The target was pyrroloquinoline quinone biosynthesis protein D from Hyphomicrobiales.

Target sequence: MRPERITITPQCRPCLPRHVRLRFDDLRGTPIVLAPEKVLWPDEISAAILRLCDGTSSVAEIAAELARTYAAPVEEIETDILAFLQDWSDRLLINVNTDHRVSKARS

Starting nanobody, numbered sequentially along the chain: QVQLVESGGGLVQPGGRLRLSCAASGFPDNNWAAQWYRQSPGTERELVAAISPSGRMTDYGDSVKGRFTISRDNAKTTVYLEMNSLKPEDTATYYCSATDRDERYWGRGTQVTVSS

Co-folded model of the target and the binder:
Amino acid sequence: MRPERITITPQCRPCLPRHVRLRFDDLRGTPIVLAPEKVLWPDEISAAILRLCDGTSSVAEIAAELARTYAAPVEEIETDILAFLQDWSDRLLINVNTDHRVSKARS
Amino acid sequence: QVQLVESGGGLVQPGGRLRLSCAASGFPDNNWAAQWYRQSPGTERELVAAISPSGRMTDYGDSVKGRFTISRDNAKTTVYLEMNSLKPEDTATYYCSATDRDERYWGRGTQVTVSS
Repeated sequence: MRPERITITPQCRPCLPRHVRLRFDDLRGTPIVLAPEKVLWPDEISAAILRLCDGTSSVAEIAAELARTYAAPVEEIETDILAFLQDWSDRLLINVNTDHRVSKARS
Repeated sequence: QVQLVESGGGLVQPGGRLRLSCAASGFPDNNWAAQWYRQSPGTERELVAAISPSGRMTDYGDSVKGRFTISRDNAKTTVYLEMNSLKPEDTATYYCSATDRDERYWGRGTQVTVSS
């Protein structure tokens, strides 16, 4: 039986899995993501979102930061970020911590 | 089949303005990000501007902030670059780029020359 789909929420704290690496490709002058058996070519804004995915910032905090940078409504930015991160999570290219209160329950 | 076609390049005097257009075709929907890159002979290609699929997030290279504006019209599947206060250093071939999830597409480029 497959695990349930993880739904990305504003409270999630996303990070790249250990073996998924964001780099800059100097030859092409573009961001690149290296995964175990494939290469991805994200756009620069997607790469900026991924750089903020440090496992400690929530999606809501990332959206607030980017909304200030772009002078745009935070709710609209958050909607765009949630959609992006949901796609990456469904493809197993992003990890999320479940609520950190849940992490405390493991003794 | 995705195609990107740039237009609007040309010769302009310092302090002038131009508007570049990038007509996109072959995308099944509007879920694609877009970028403008530029390159001069003997230099590395550099990001000029980027825009998210919704148009709500934009980013700019440091050398063009405050002078250039990227925008998009999803009804026309077209991306624009408004270029103001042009300088000789902006002389380059300008390329439209687009990404539709994790694939990247390139146009053939349009020349911008800023010279008196």

All structures and binding outcomes here were computed rather than measured.

The first mutant was Ala50Tyr, in the binder's CDR2, where alanine rested against target Ile45. Bearing this substitution, the binder was predicted to bind far less strongly than the baseline, the starting design. No reliable bound structure emerged, probably because there was too little room for an aromatic ring.

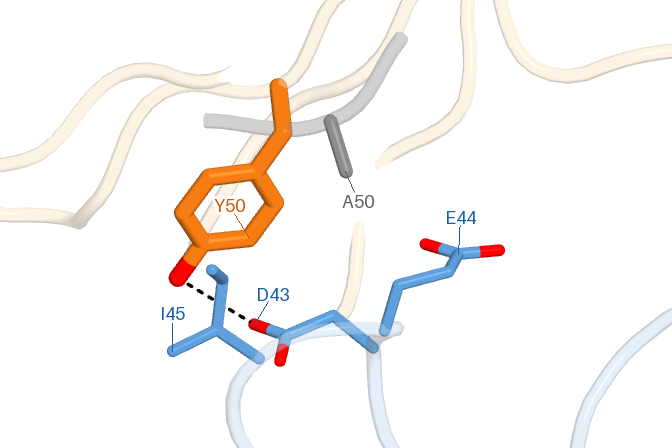
Ala50Tyr near target Asp43, Glu44 and Ile45, with the old side chain gray, the new one orange and target residues blue. Throughout, dashed lines are the polar contacts of just the one model drawn; the description keeps to bonds found in a majority of the models.

Asp102Asn changed a CDR3 residue that touched target Leu40, hydrogen-bonded backbone to backbone with Trp41 and formed a salt bridge with Arg91. As modeled, it left binding about the same and was not kept. Asparagine only grazed Arg91, suggesting that the aspartate's contacts were dispensable in this design.

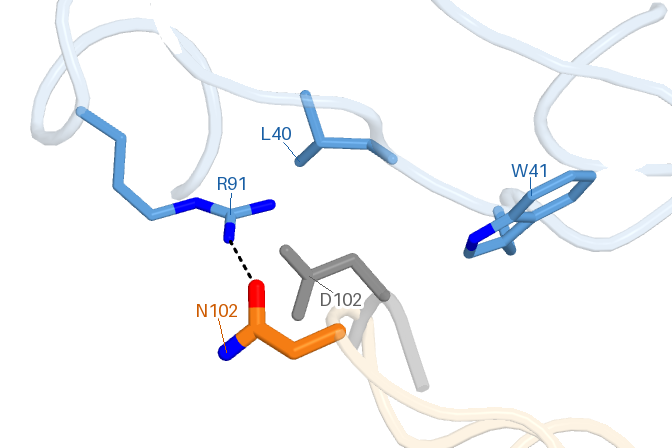
Asp102Asn with target Leu40, Trp41 and Arg91.

Thr99Val and Arg101Asn came together in CDR3. The threonine lay against target Asp43, while the arginine paired with Asp87 and pressed against the like-charged Arg91. The predicted outcome against the baseline was a large loss. No dependable pose was found. Removing a hydroxyl and a positive charge beside target acids may have hurt, but the effects could not be separated.

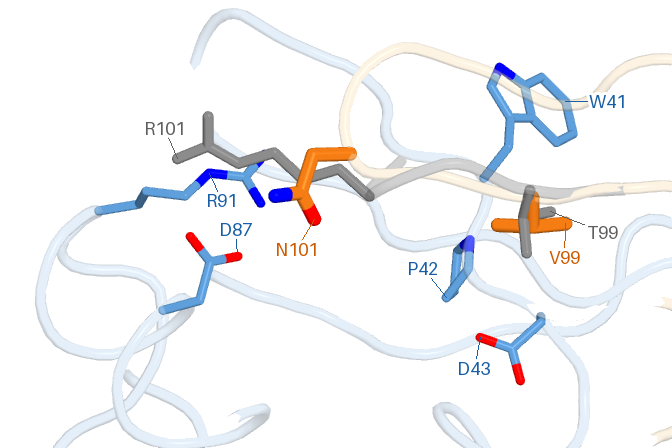
Thr99Val and Arg101Asn overlaid on the baseline pose, near target Asp43, Asp87 and Arg91.

Ile51Thr and Ser54Pro in CDR2 accompanied Arg104Gly in CDR3. Ile51 brushed target Ile45, and Ser54 hydrogen-bonded to Asp80. Arg104 touched Thr30, bonded to the Pro42 backbone and paired with Glu44. With these substitutions, the binder was expected to bind far more weakly. Its placement was uncertain, plausibly because polar anchors in both loops disappeared at once.

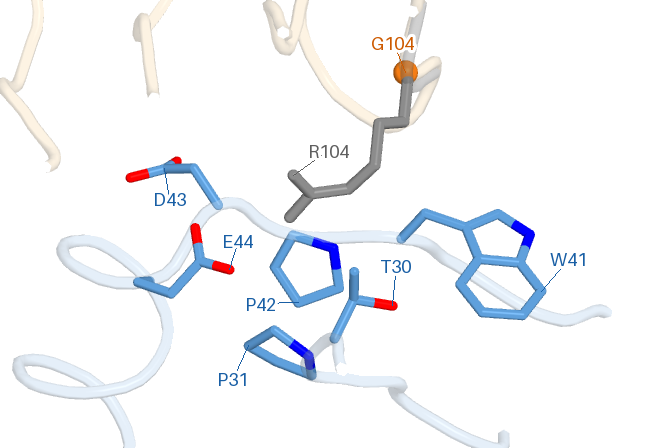
Arg104Gly overlaid on the baseline pose, near target Thr30, Pro42 and Glu44.

The next mutant combined Leu47Asp, Thr99Glu and Arg101Tyr. Framework residue Leu47 lay against target Glu44, Thr99 against Asp43, and Arg101 by Asp87 and Arg91. In the model, these edits severely impaired binding. No credible complex formed, and placing new acids beside Asp43 and Glu44 may have caused repulsion.

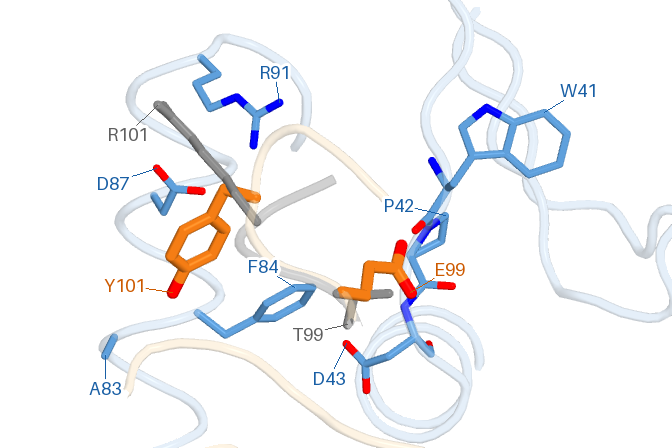
Thr99Glu and Arg101Tyr overlaid on the baseline pose, near target Asp43, Asp87 and Arg91.

Leu47Ile, Thr99Ala and Arg101Asn altered the same positions, facing target Glu44, Asp43 and Asp87 respectively. The computed result was a large loss against the baseline. The binder docked differently, with Ile47 against target Arg91, Ala99 grazing Arg5 and Asn101 making a backbone hydrogen bond to Arg5. Together the edits apparently left too little to hold the original arrangement.

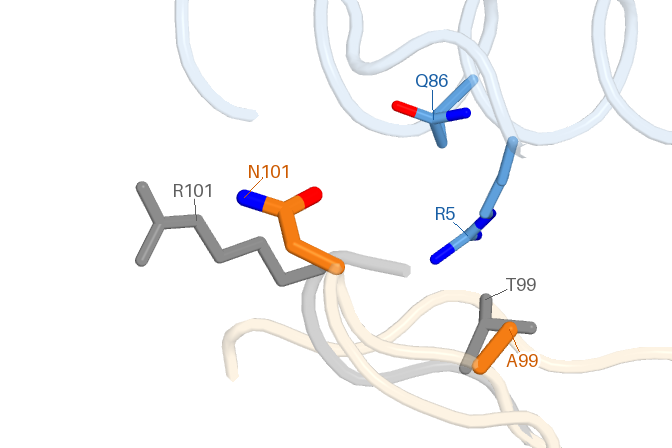
Arg101Asn and Thr99Ala near target Arg5 and Gln86, with the old binder overlaid on the mutant's pose.

Leu47Lys replaced just the framework leucine beside target Glu44. Carrying it, the binder was predicted to bind less strongly. Lysine lay against Glu44 without forming a salt bridge, and binder Asp102 lost touch with Leu40. The new charge seemed to earn nothing, although the contacts did not fully explain the decline.

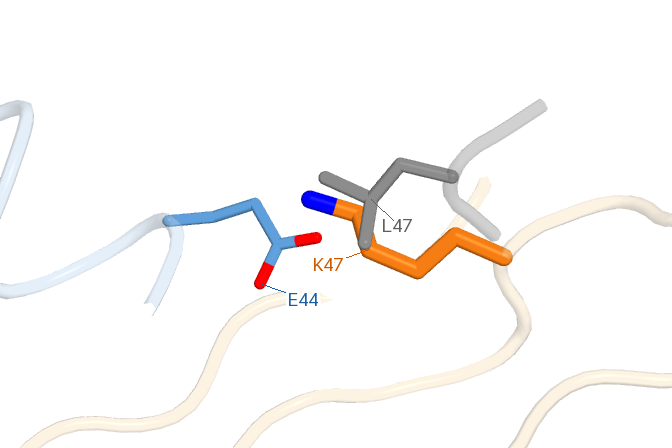
Leu47Lys beside target Glu44.

Ala50Ile, Arg101Glu and Arg104His replaced the alanine on target Ile45 and the arginines paired with Asp87 and Glu44. Modeling suggested that they greatly impaired binding. There was no trustworthy pose to inspect. Crowding at position 50, an acid facing Asp87 and the loss of Arg104's charge were all possible causes.

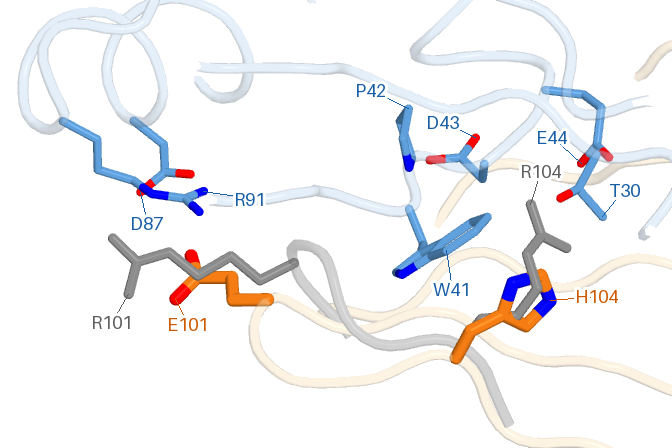
Arg101Glu and Arg104His overlaid on the baseline pose, near target Glu44, Asp87 and Arg91.

Arg101Asn and Arg104Leu exchanged the CDR3 arginines that bridged to target Asp87 and Glu44. Relative to the baseline, the prediction was a large loss. Asn101 touched Trp88 and bonded backbone to backbone with Trp41, while Leu104 lay on Thr30 and Trp41. Binder Thr99 gained contacts with Trp41 and Gln35 with Asp43, but Asp102 left Leu40. The new contacts apparently could not replace both salt bridges.

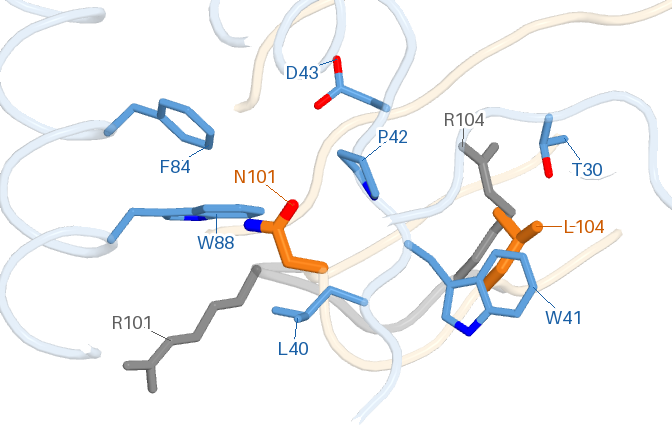
Arg101Asn and Arg104Leu with target Thr30, Trp41 and Trp88.

Ile51Leu swapped isomers at a CDR2 position that only brushed target Ile45. With this edit, the binder was predicted to bind more strongly, and the mutant became the baseline. Leucine hardly touched Ile45 either, but binder Thr99 now met Pro42. Any benefit was probably indirect, through how the loops settled.

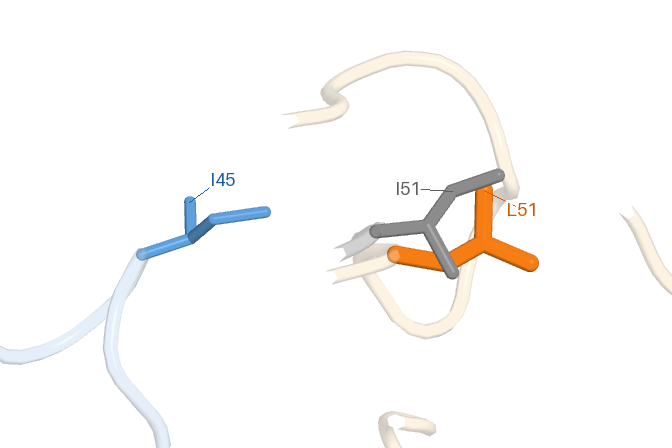
Ile51Leu near target Ile45.

Ser52Lys lengthened a CDR2 residue resting on target Ile45. In the model, it impaired binding. That happened even though lysine kept the Ile45 contact, formed a salt bridge with Asp43 and hydrogen-bonded to Ser46, while binder Arg104 gained Trp41. The contacts did not explain this, though burying a long, charged side chain may have been costly.

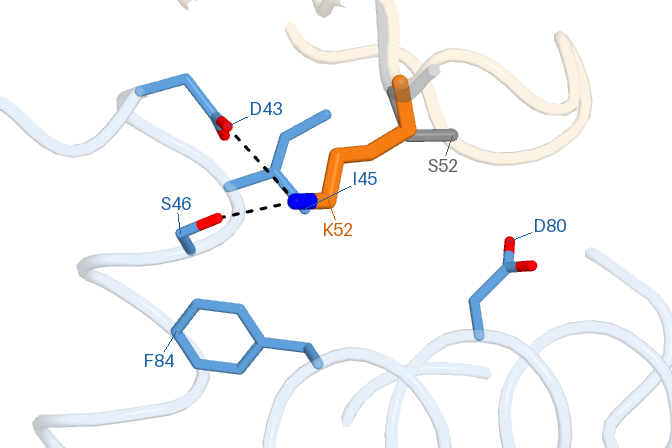
Ser52Lys with target Asp43, Ile45 and Ser46.

Pro53Arg and Arg101Gly changed a CDR2 proline with no lasting target contact and the CDR3 arginine by target Asp87 and Arg91. The predicted outcome was a gain, and both edits joined Leu51 in the baseline. Arg53 made no stable contact. Gly101 took over the backbone bond to Trp41 from Asp102, Thr99 traded Pro42 for a bond to the Trp41 backbone, and Arg104 touched Trp41. Relief of repulsion from Arg91 may have helped, but neither edit was tested alone.

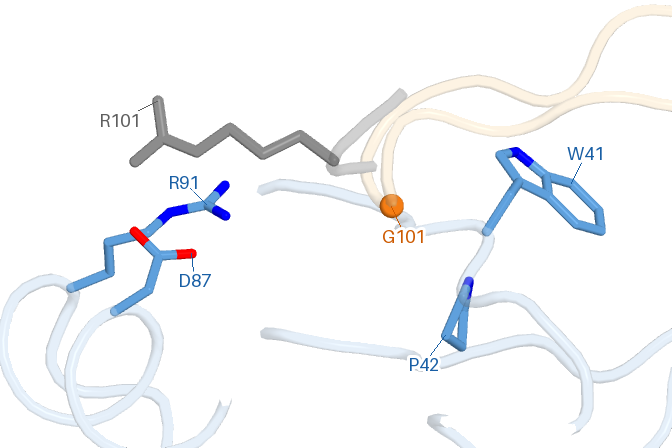
Arg101Gly with target Trp41, Pro42, Asp87 and Arg91.

Leu51Arg, Gly101Leu and Arg104Tyr came next. Leu51 grazed target Ile45, Gly101 bonded to Trp41, and Arg104 engaged Thr30, Trp41, Pro42 and Glu44. So edited, the binder was expected to bind less strongly. Arg51 stayed peripheral, while Leu101 kept the backbone bond and nestled against Leu40, Pro42, Trp88 and Arg91. Binder Gln35 gained Asp43 and Glu44, but Tyr37 left Thr30. Tyr104 retained only Thr30 and Trp41, so losing the arginine's polar bonds may have outweighed the added packing.

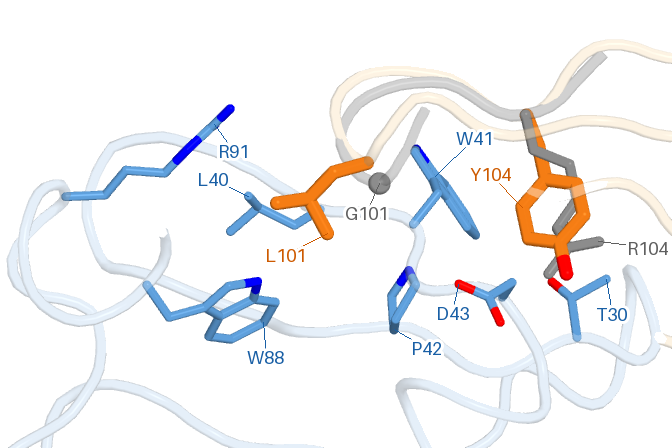
Gly101Leu and Arg104Tyr with target Thr30, Leu40, Trp41, Pro42, Trp88 and Arg91.

Leu47Asn, Thr99Tyr and Gly101Val replaced the leucine on target Glu44, the threonine touching Asp43 and bonding to Trp41, and the glycine also bonded to Trp41. Modeled together, they sharply impaired binding. No convincing pose emerged. Extra bulk may have kept CDR3 from the Trp41 backbone, though no single edit could be blamed.

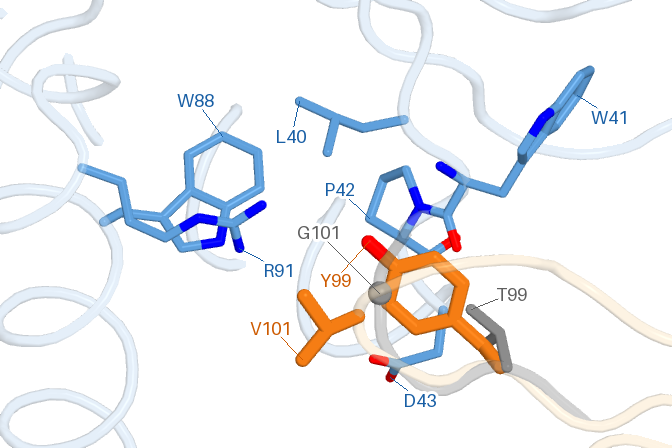
Thr99Tyr and Gly101Val overlaid on the baseline pose, near target Trp41, Pro42 and Asp43.

Ser54Leu and Asp100Arg changed the serine hydrogen-bonded to target Asp80 and a CDR3 aspartate with no consistent contact. The computed outcome against the baseline was a large loss. Leu54 lay on Thr79 and Asp80, and Arg100 found no partner. Binder Ser52 picked up a bond to Asp80, but Arg56 lost its salt bridge there and Thr99 its bond to Trp41. A greasy side chain against Asp80 may have disturbed the surrounding polar network.

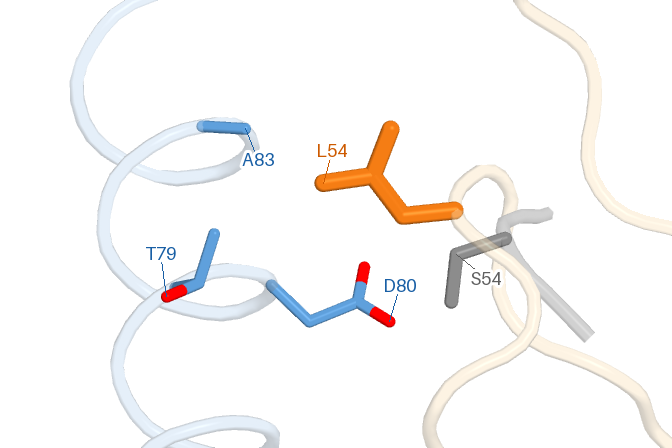
Ser54Leu with target Thr79, Asp80 and Ala83.

Ser54Lys replaced that same partner of target Asp80. Bearing it, the binder was predicted to bind about as strongly as before, and the baseline stood. Lysine rested on Asp80 without a salt bridge, and binder Met57 lost contact with that residue. The serine's bond seemed dispensable, perhaps because a positive charge also suited this acidic patch.

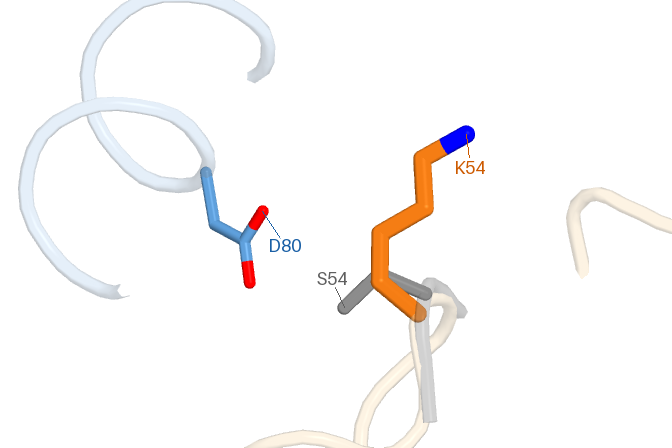
Ser54Lys beside target Asp80.

Leu47Arg, Leu51Ile and Asp100Arg changed the leucine on target Glu44, restored the isoleucine near Ile45 and replaced the noncontacting aspartate. In the model, they enhanced binding, and all were kept. The pose shifted, with Arg47 against Glu44, Ile51 still grazing Ile45 and Arg100 brushing Asp87 and Arg91. Binder Asn31 now hydrogen-bonded to Asp87 and Gln35 to Asp43, while Ala33, Tyr37 and Ala50 lost their earlier contacts. Added positive charge may have favored this new fit, but no edit could be credited individually.

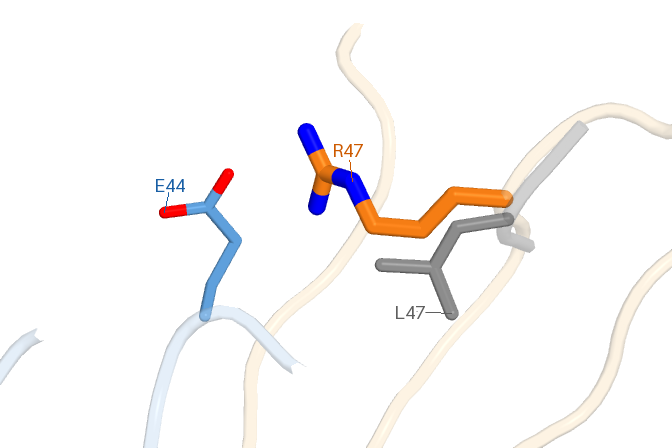
Leu47Arg beside target Glu44, with the old binder overlaid on the mutant's pose.

That mutant was the best overall, with a confidently modeled interface and far better predicted binding than the start. It carried Leu47Arg, Pro53Arg, Asp100Arg and Arg101Gly.

Final sequence: QVQLVESGGGLVQPGGRLRLSCAASGFPDNNWAAQWYRQSPGTERERVAAISRSGRMTDYGDSVKGRFTISRDNAKTTVYLEMNSLKPEDTATYYCSATRGDERYWGRGTQVTVSS

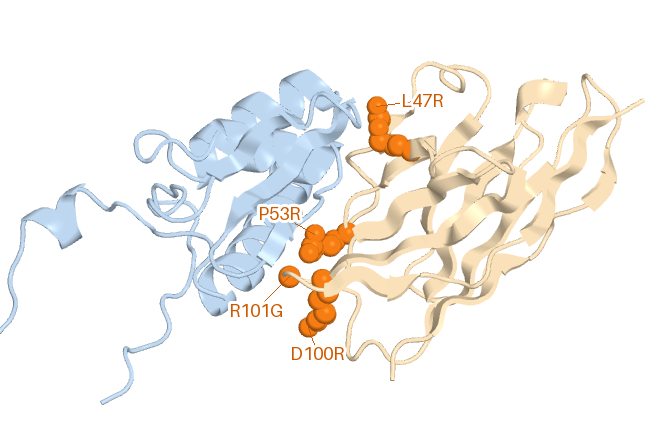
The final complex, with the target pale blue, the binder pale orange and side chains that differ from the start as orange spheres.

The predictions favored a binder that met the target's acids with positive or hydrogen-bonding side chains. In the final model, binder Arg53 paired with Asp87 and lay on Phe84, and Arg56 paired with Glu76. Ser52 and Ser54 bonded to Asp80, Asn31 to Asp87 and Gln35 to Asp43, while Arg47 rested on Glu44. Met57 supplied hydrophobic contact with target Ile45, Tyr70 and Ile77.

In CDR3, the favored combination was Gly101, bonding through its backbone to target Trp88, and Arg104, bonding to the Trp41 backbone. Asp102 paired with Lys38 and Arg91, although asparagine had been tolerated there earlier.

The predictions argued against a bulky residue at binder position 50 and lysine at 47 or 52, so positive charge alone was not enough. They also disfavored new acids facing the target's acids, leucine at 54 and replacing Thr99 or Arg104, though those warnings came only from mutants with several edits.